# Substitutions in a nanobody against UPF0102 protein UX10_C0037G0009

The target, from Candidatus Magasanikbacteria: MLGAYGENLAAEFLLRHGFQILARNFRARGAELDIIARKEDALYFVEVKTRSGVSYGAPESAIHYYKQQHMRFAAQIFLARNPSYADNEMHLSSVAVGVDSAARRVRLRFFRDLG

The starting nanobody, numbered sequentially along its chain: QVQLQESGGGLVQAGSSLRLACAATGSISSIGSMGWYRQAPGKQRGMVAIITSMGRNEYADSVKGRFTISRDNAKNTVYLQMNSLKPEDTATYYCHAKPQKTSDAGHEVDFYWGQGTQVTVSS

The predicted pose of the binder on its target:
Amino acid sequence: MLGAYGENLAAEFLLRHGFQILARNFRARGAELDIIARKEDALYFVEVKTRSGVSYGAPESAIHYYKQQHMRFAAQIFLARNPSYADNEMHLSSVAVGVDSAARRVRLRFFRDLG
Amino acid sequence: QVQLQESGGGLVQAGSSLRLACAATGSISSIGSMGWYRQAPGKQRGMVAIITSMGRNEYADSVKGRFTISRDNAKNTVYLQMNSLKPEDTATYYCHAKPQKTSDAGHEVDFYWGQGTQVTVSS
């Protein structure tokens, strides 16, 4: 429940910053991407991470290496199915969504490129 | 540090109208966008209507033509006029606000909500 709310807020955030949402909850061959978006000539393969509490921030400085490999695999499947995007610049991205229920505050941060 | 106070909820019959209001206060200089989300028991919180400080509106498909959002920027207050209410509109309605940042970083946003006000529409 919290994760789905956070994902909806992340999608809204991207739309308001000029991104076009191409897919949500993309799943293929056991791989998964939360949001696939485009802005200008670039594609963004986005993982959304939602946490409750006051100490949210950057995604854990690098999303675990294993998770990044899964994101790359899913991105490759998406591109194989959508060859018109093959020459686009590509980013593995994340949106960190921190929910502080006591303060009734959500803070979103977008990280264009995972390291 | 931003407080949102909703008012105007209640129990009404189908076909009736209600007007919700939400005032934003606290330690902020301006509010970028304001709006309303709602949540029925066992459902996820969903967008109802959003209005920017420039007056651009967005509505959920289920309420288009029946609900009207407006705001008074001087009072940091948003209103939701709800006409032709249906039992499906029964929910807790939450005011949401996004403070306007003076920085143009564009990669971080805060978003606040209120305690909620109950709207119950009986058939």

All structures and outcomes here are computed predictions, with no laboratory measurement behind them.

## The CDR3 strand and CDR1

Q: Relative to the starting design, is Val109Phe + Asp110Tyr + Phe111Glu a tighter or a looser binder?

A: Looser, by prediction, so the start remains the working design. Binder Val109 and Phe111 pair their backbones with target Leu108 and Val106, while binder Asp110 forms a salt bridge with target Arg107. The mutant cannot be placed reliably. Removing that bridge and putting a charge beside target Leu9 are both plausible costs.

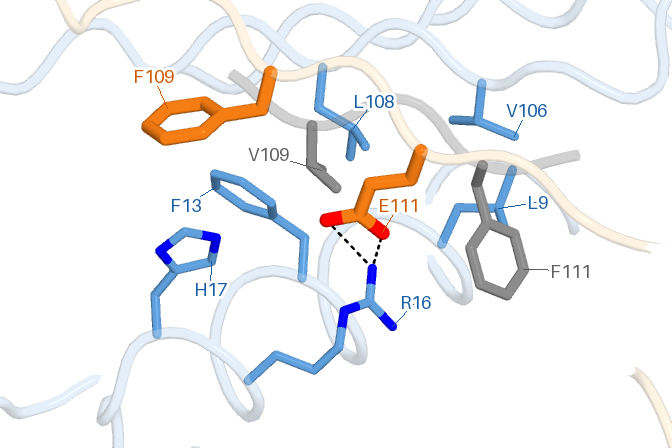
Phe111Glu and Val109Phe near target Leu9, Phe13 and Leu108, with old side chains gray, new ones orange and target residues blue. Dashes in these pictures mark polar contacts in a single prediction; the discussion ignores those that don't recur across predictions.

Q: Should Ser33Tyr be considered a gain-of-binding mutant?

A: No, predicted binding is about the same, and it is not kept. The binder's serine has no steady partner, whereas tyrosine rests against target Arg16. Elsewhere, binder Gln1 gains a hydrogen bond to the target's Ala103 backbone, but binder Val109 loses its packing against target Leu108.

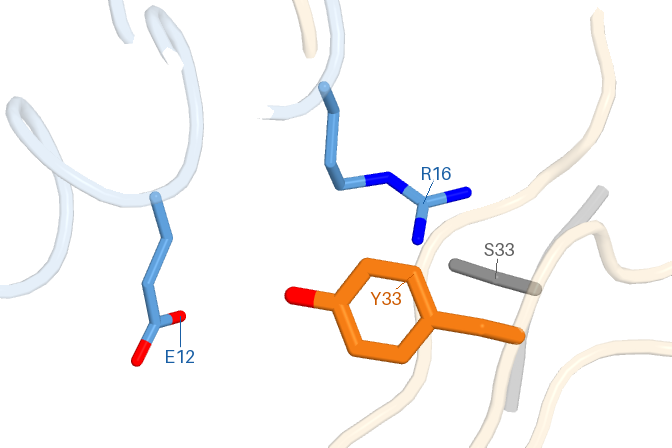
Ser33Tyr beside target Glu12 and Arg16.

Q: If Ser33Tyr + His107Phe + Phe111Ile were made, would binding suffer?

A: No, predicted binding improves, and this becomes the working design. Binder Tyr33 again meets target Arg16. Positions 107 and 111 keep their backbone hydrogen bonds, while binder Phe107 adds packing against target Phe110, and binder Ile111 trades target Leu9 for Val106 and Leu108. Since Ser33Tyr alone is neutral, a better hydrophobic fit along the target strand seems likely, though no single substitution can take the credit.

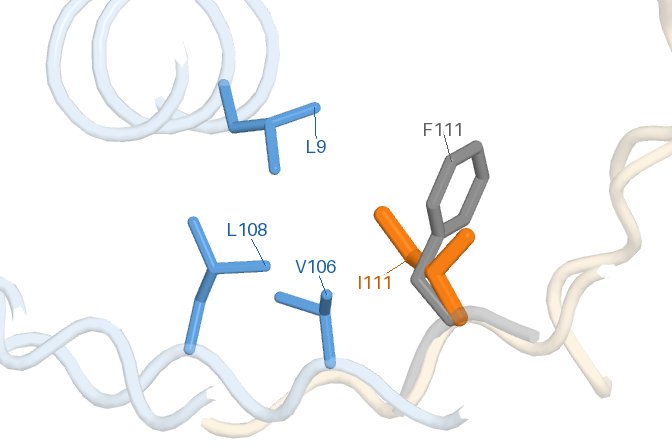
Phe111Ile among target Leu9, Val106 and Leu108.

Q: Does Tyr33Ile + Val109Ile + Asp110Ser strengthen or weaken the complex?

A: It greatly weakens the modelled complex, leaving no dependable pose. Serine lacks the charge that pairs binder Asp110 with target Arg107, and the extra carbon at binder 109 may crowd target Phe13.

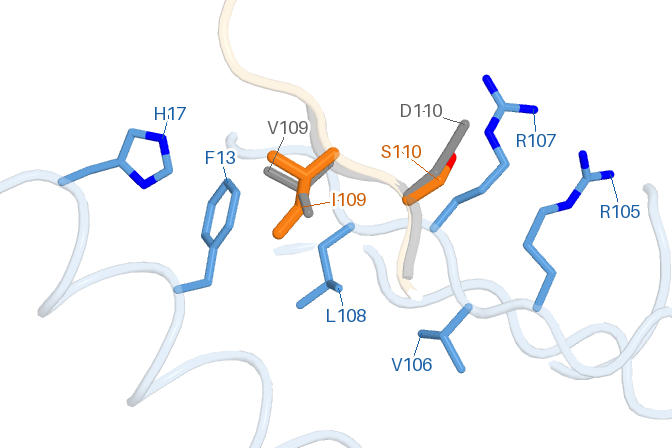
Val109Ile and Asp110Ser near target Phe13, Arg105 and Arg107.

Q: Is Tyr33Lys + Val109Leu + Tyr112Arg tighter or looser than the working design?

A: Far looser, in a prediction too uncertain to show new contacts. The binder's two tyrosines lie against target Arg16 and Arg105, so positive replacements may be repelled. Leucine also reshapes the side chain facing target Phe13.

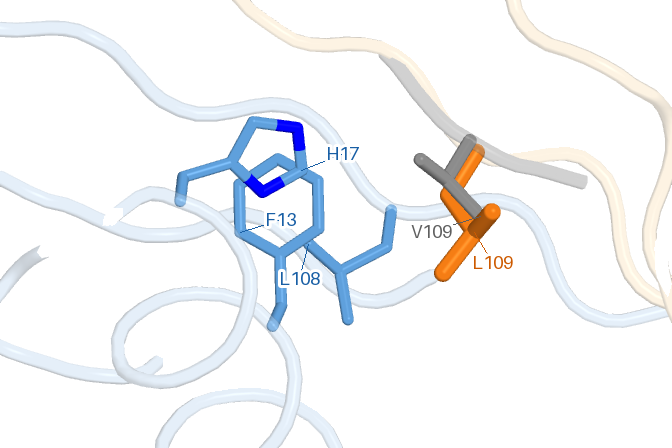
Val109Leu near target Phe13, His17 and Leu108.

Q: Does Tyr112Phe count as a gain of binding?

A: No, it is computed to be neutral, and the binder keeps Tyr112. Either ring lies against target Arg105, suggesting that the hydroxyl contributes little. Binder Tyr37 gains packing against target Glu12 without evident benefit.

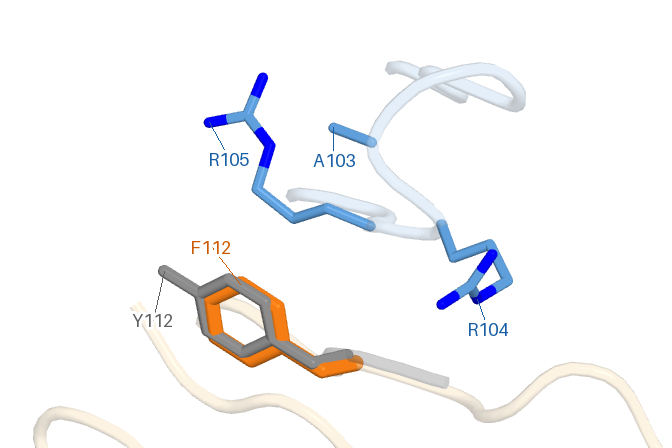
Tyr112Phe beside target Ala103, Arg104 and Arg105.

Q: Would binding suffer with Tyr33Asn + Gly106Val + Asp110Leu?

A: Yes, predicted binding suffers badly, and no trustworthy pose emerges. Leucine cannot form the salt bridge to target Arg107. Binder Gly106 hydrogen-bonds through its backbone to target His17, a geometry that the stiffer valine may resist.

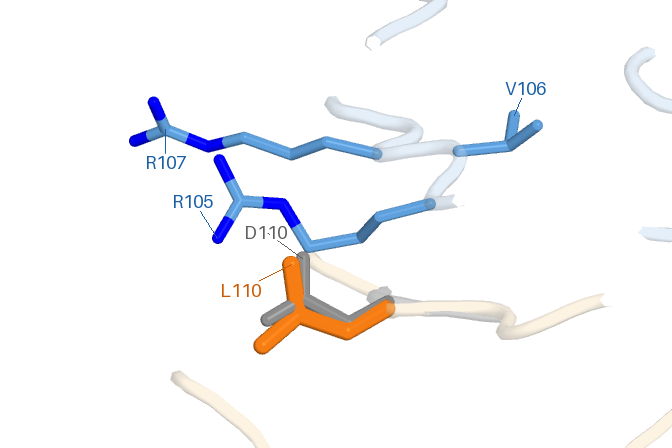
Asp110Leu beside target Arg105, Val106 and Arg107.

## CDR3 and the target's strand arginines

Q: Does Thr52Ser + Gln100Thr + Gly106Asn + Glu108Thr strengthen or weaken the complex?

A: It weakens the predicted complex. Binder position 106 exchanges target His17 for Phe111 and the Arg112 backbone. Binder Thr108 still touches target Arg107 and Arg109 but loses the salt bridge, while binder Trp113 loses its packing along target Arg104 to Val106. Binder positions 52 and 100 make no steady contact before or after. The losses may outweigh the gains, but the responsible substitution is unclear.

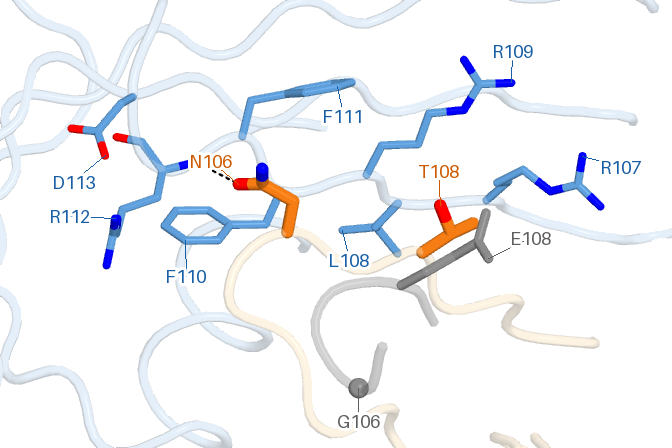
Glu108Thr and Gly106Asn near target Arg107, Arg109, Phe111 and Arg112.

Q: Is Tyr33Leu + Asp110Glu + Ile111Asn + Tyr112Arg a tighter or a looser binder?

A: Much looser by prediction, with no reliable placement. Asparagine puts a polar group where binder Ile111 meets target Val106 and Leu108, and arginine brings like charge toward target Arg105. Either could hurt even though binder 110 stays acidic.

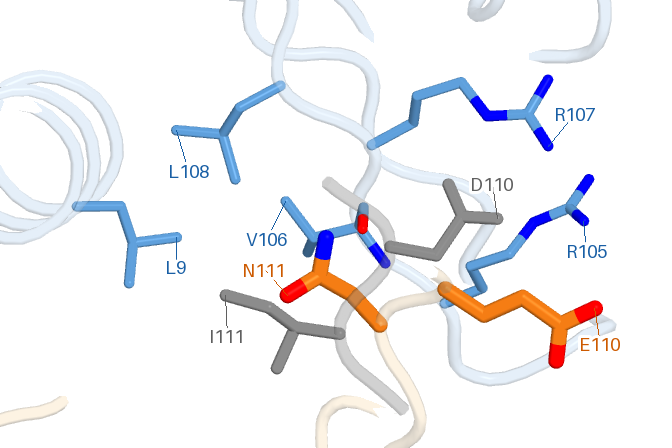
Ile111Asn and Asp110Glu, laid onto the earlier pose, near target Val106, Arg107 and Leu108.

Q: Should Tyr33Phe + Glu108Gln + Asp110Arg be considered a gain-of-binding mutant?

A: No, it loses much of its predicted binding, and its pose is uncertain. Binder Glu108 and Asp110 both form salt bridges with target Arg107. Neutralizing one and reversing the other probably turns attraction into repulsion.

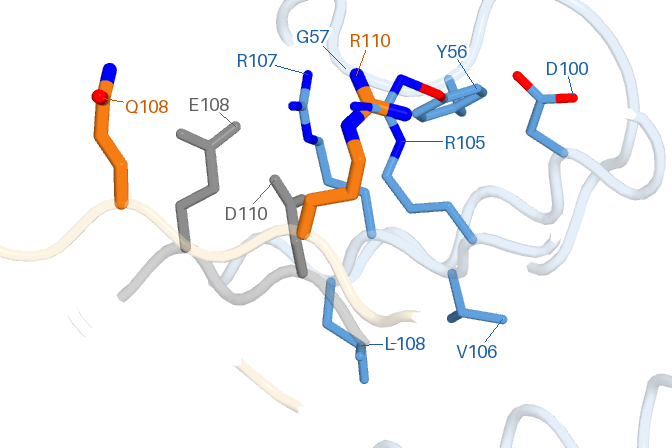
Glu108Gln and Asp110Arg, laid onto the earlier pose, near target Arg105 and Arg107.

Q: If Tyr33Leu + Asp110Ser + Ile111Leu were made, would binding suffer?

A: Yes, a large loss is predicted, with no credible pose to inspect. Leucine stays hydrophobic but branches differently from binder Ile111, which fits against target Val106 and Leu108. The loss of binder Asp110 and its salt bridge is a recurring suspect.

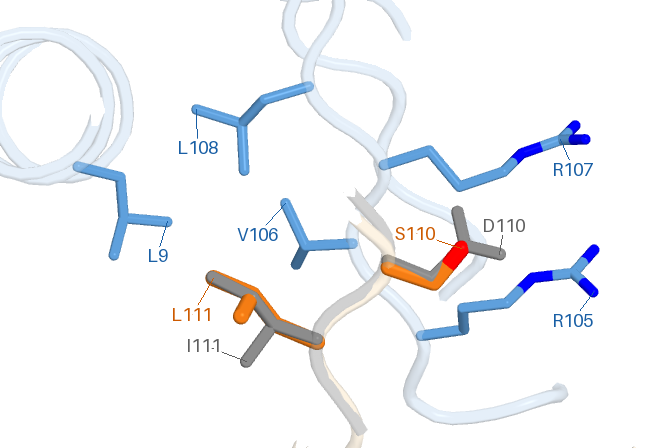
Ile111Leu and Asp110Ser near target Leu9, Val106, Arg107 and Leu108.

## The CDR loops and the target helix

Q: Does Ile50Tyr + Glu58Asp + Phe107Leu + Tyr112Lys strengthen or weaken the complex?

A: It sharply weakens the modelled complex, leaving the new contacts unresolved. Shortening binder Glu58 may break its salt bridge with target Arg16, which binder Ile50 only grazes. The mutant also removes the rings that meet target Phe110 and Arg105.

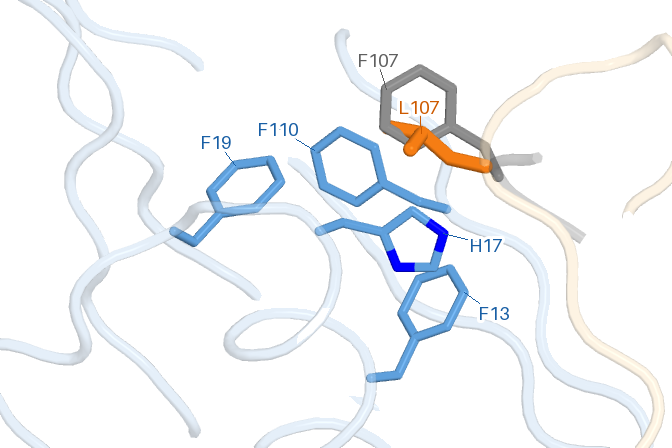
Phe107Leu near target Phe13, His17, Phe19 and Phe110.

Q: Is Tyr33Phe + Ile50Trp + Lys98Ala + Glu108Thr tighter or looser than the working design?

A: Tighter, by prediction, and all four substitutions carry forward. Binder Phe33 stays against target Arg16, and Trp50 now joins it, plausibly helping because a broad ring suits arginine's flat charged group. Binder 98 has no steady contact either way. Binder Thr108 keeps its packing against target Arg107 and Arg109 without the salt bridge, so that bridge appears dispensable here. In the binder framework, Tyr37 and Gln44 gain packing while Gln115 loses it.

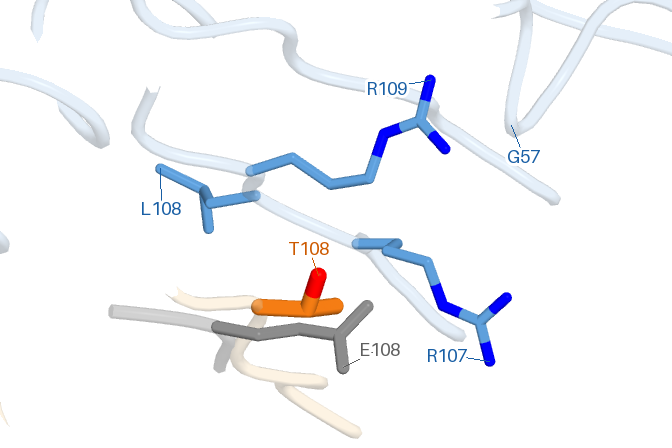
Glu108Thr beside target Arg107, Leu108 and Arg109.

Q: Does Phe33Ile + Trp50Ile + Lys101Phe count as a gain of binding?

A: No, computed binding falls steeply, and the mutant finds no convincing pose. Both binder rings against target Arg16 are removed, a likelier cause than replacing binder Lys101, which has no steady partner.

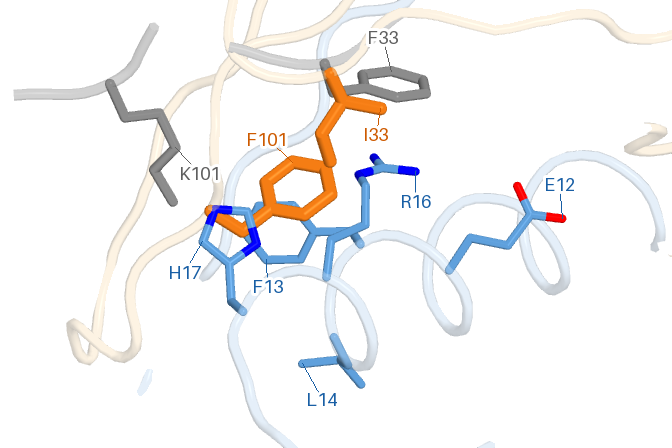
Lys101Phe and Phe33Ile, laid onto the earlier pose, near target Phe13, Arg16 and His17.

Q: Would binding suffer with Phe33Leu + Arg56Lys + Phe107Ala + Tyr112Val?

A: Yes, binding is expected to suffer. Binder Leu33 and Val112 only brush target Arg16 and Arg105, where the rings made fuller contact, and binder 107 loses its backbone bond to target Phe110. Binder 56 stays marginal, while binder Trp50 slides from target Arg16 to Glu12 and Leu15. Removing the rings probably loosens the fit on both helix and strand.

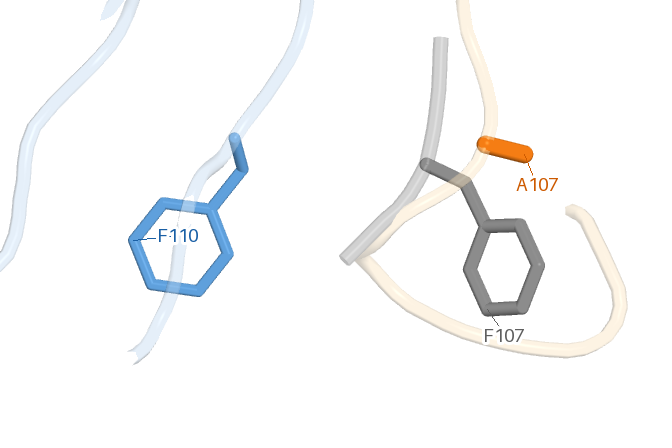
Phe107Ala beside target Phe110.

Q: Does Ala105Pro strengthen or weaken the complex?

A: Neither, by prediction, so the binder keeps Ala105. Neither residue holds a steady target contact. Binder Phe107 gains packing against target Phe13 and His17, showing that added contacts need not improve a design.

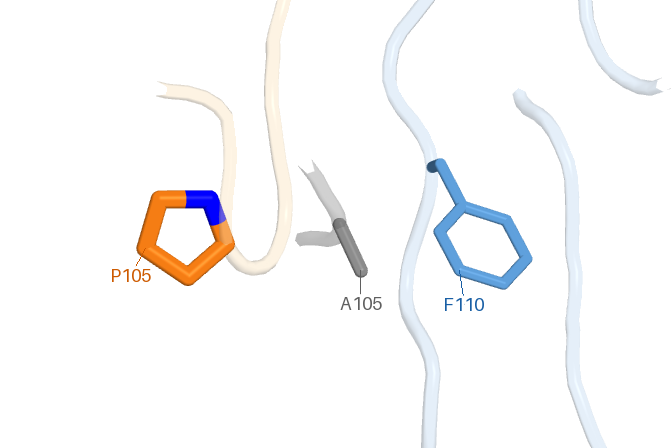
Ala105Pro with target Phe110.

Q: Relative to the working design, is Gln100Thr a tighter or a looser binder?

A: Tighter, by prediction, and it is kept. Glutamine has no steady contact and threonine merely grazes target His17, so direct contact explains little. The pose shifts, however: binder Phe33 gains target Phe13 and His17, binder His96 moves its hydrogen bond from target Tyr5 to Arg16, and binder Gln44 and Arg45 release target Met1 and Tyr5. The benefit may come from this reseating. Its earlier appearance in a losing mutant shows how companions or background can hide a useful substitution.

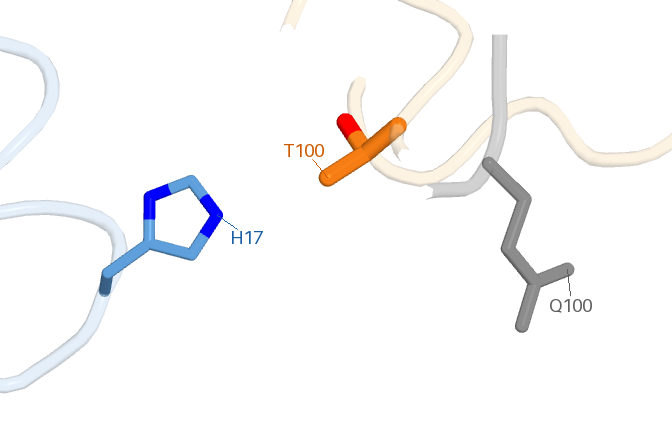
Gln100Thr near target His17, with the old binder laid onto the new pose.

## The whole interface

The best design carries Ser33Phe + Ile50Trp + Lys98Ala + Gln100Thr + His107Phe + Glu108Thr + Phe111Ile. Its interface is confidently modelled, and its predicted binding is far better than the start's.

Its sequence: QVQLQESGGGLVQAGSSLRLACAATGSISSIGFMGWYRQAPGKQRGMVAWITSMGRNEYADSVKGRFTISRDNAKNTVYLQMNSLKPEDTATYYCHAAPTKTSDAGFTVDIYWGQGTQVTVSS

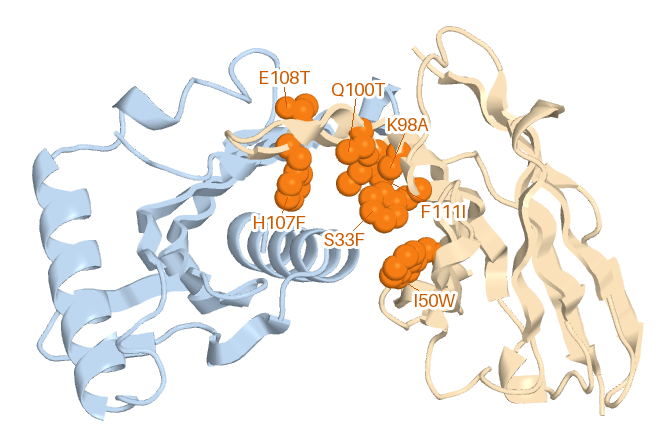
The final complex, with the target pale blue, the binder pale orange and side chains that differ from the start as orange spheres.

The predictions favor a binder strand whose positions 107, 109, 111 and 113 pair backbones with target Phe110, Leu108, Val106 and Arg104. Hydrophobic side chains suit these positions: phenylalanine, valine, isoleucine and tryptophan, respectively. Between them, the favored binder has Asp110 for target Arg107 and an aromatic ring at 112 for target Arg105, while binder 108 need not be acidic.

On the helix, the predictions favor rings at binder 33 and 50 around target Arg16, along with binder Thr100, the only substitution that helps when tried alone.

They disfavor mutants that replace binder Asp110, enlarge Val109, make 111 polar, put positive charge at 112 or remove the ring at 107. Each warning comes from combined substitutions, so the blame at any one position remains an inference.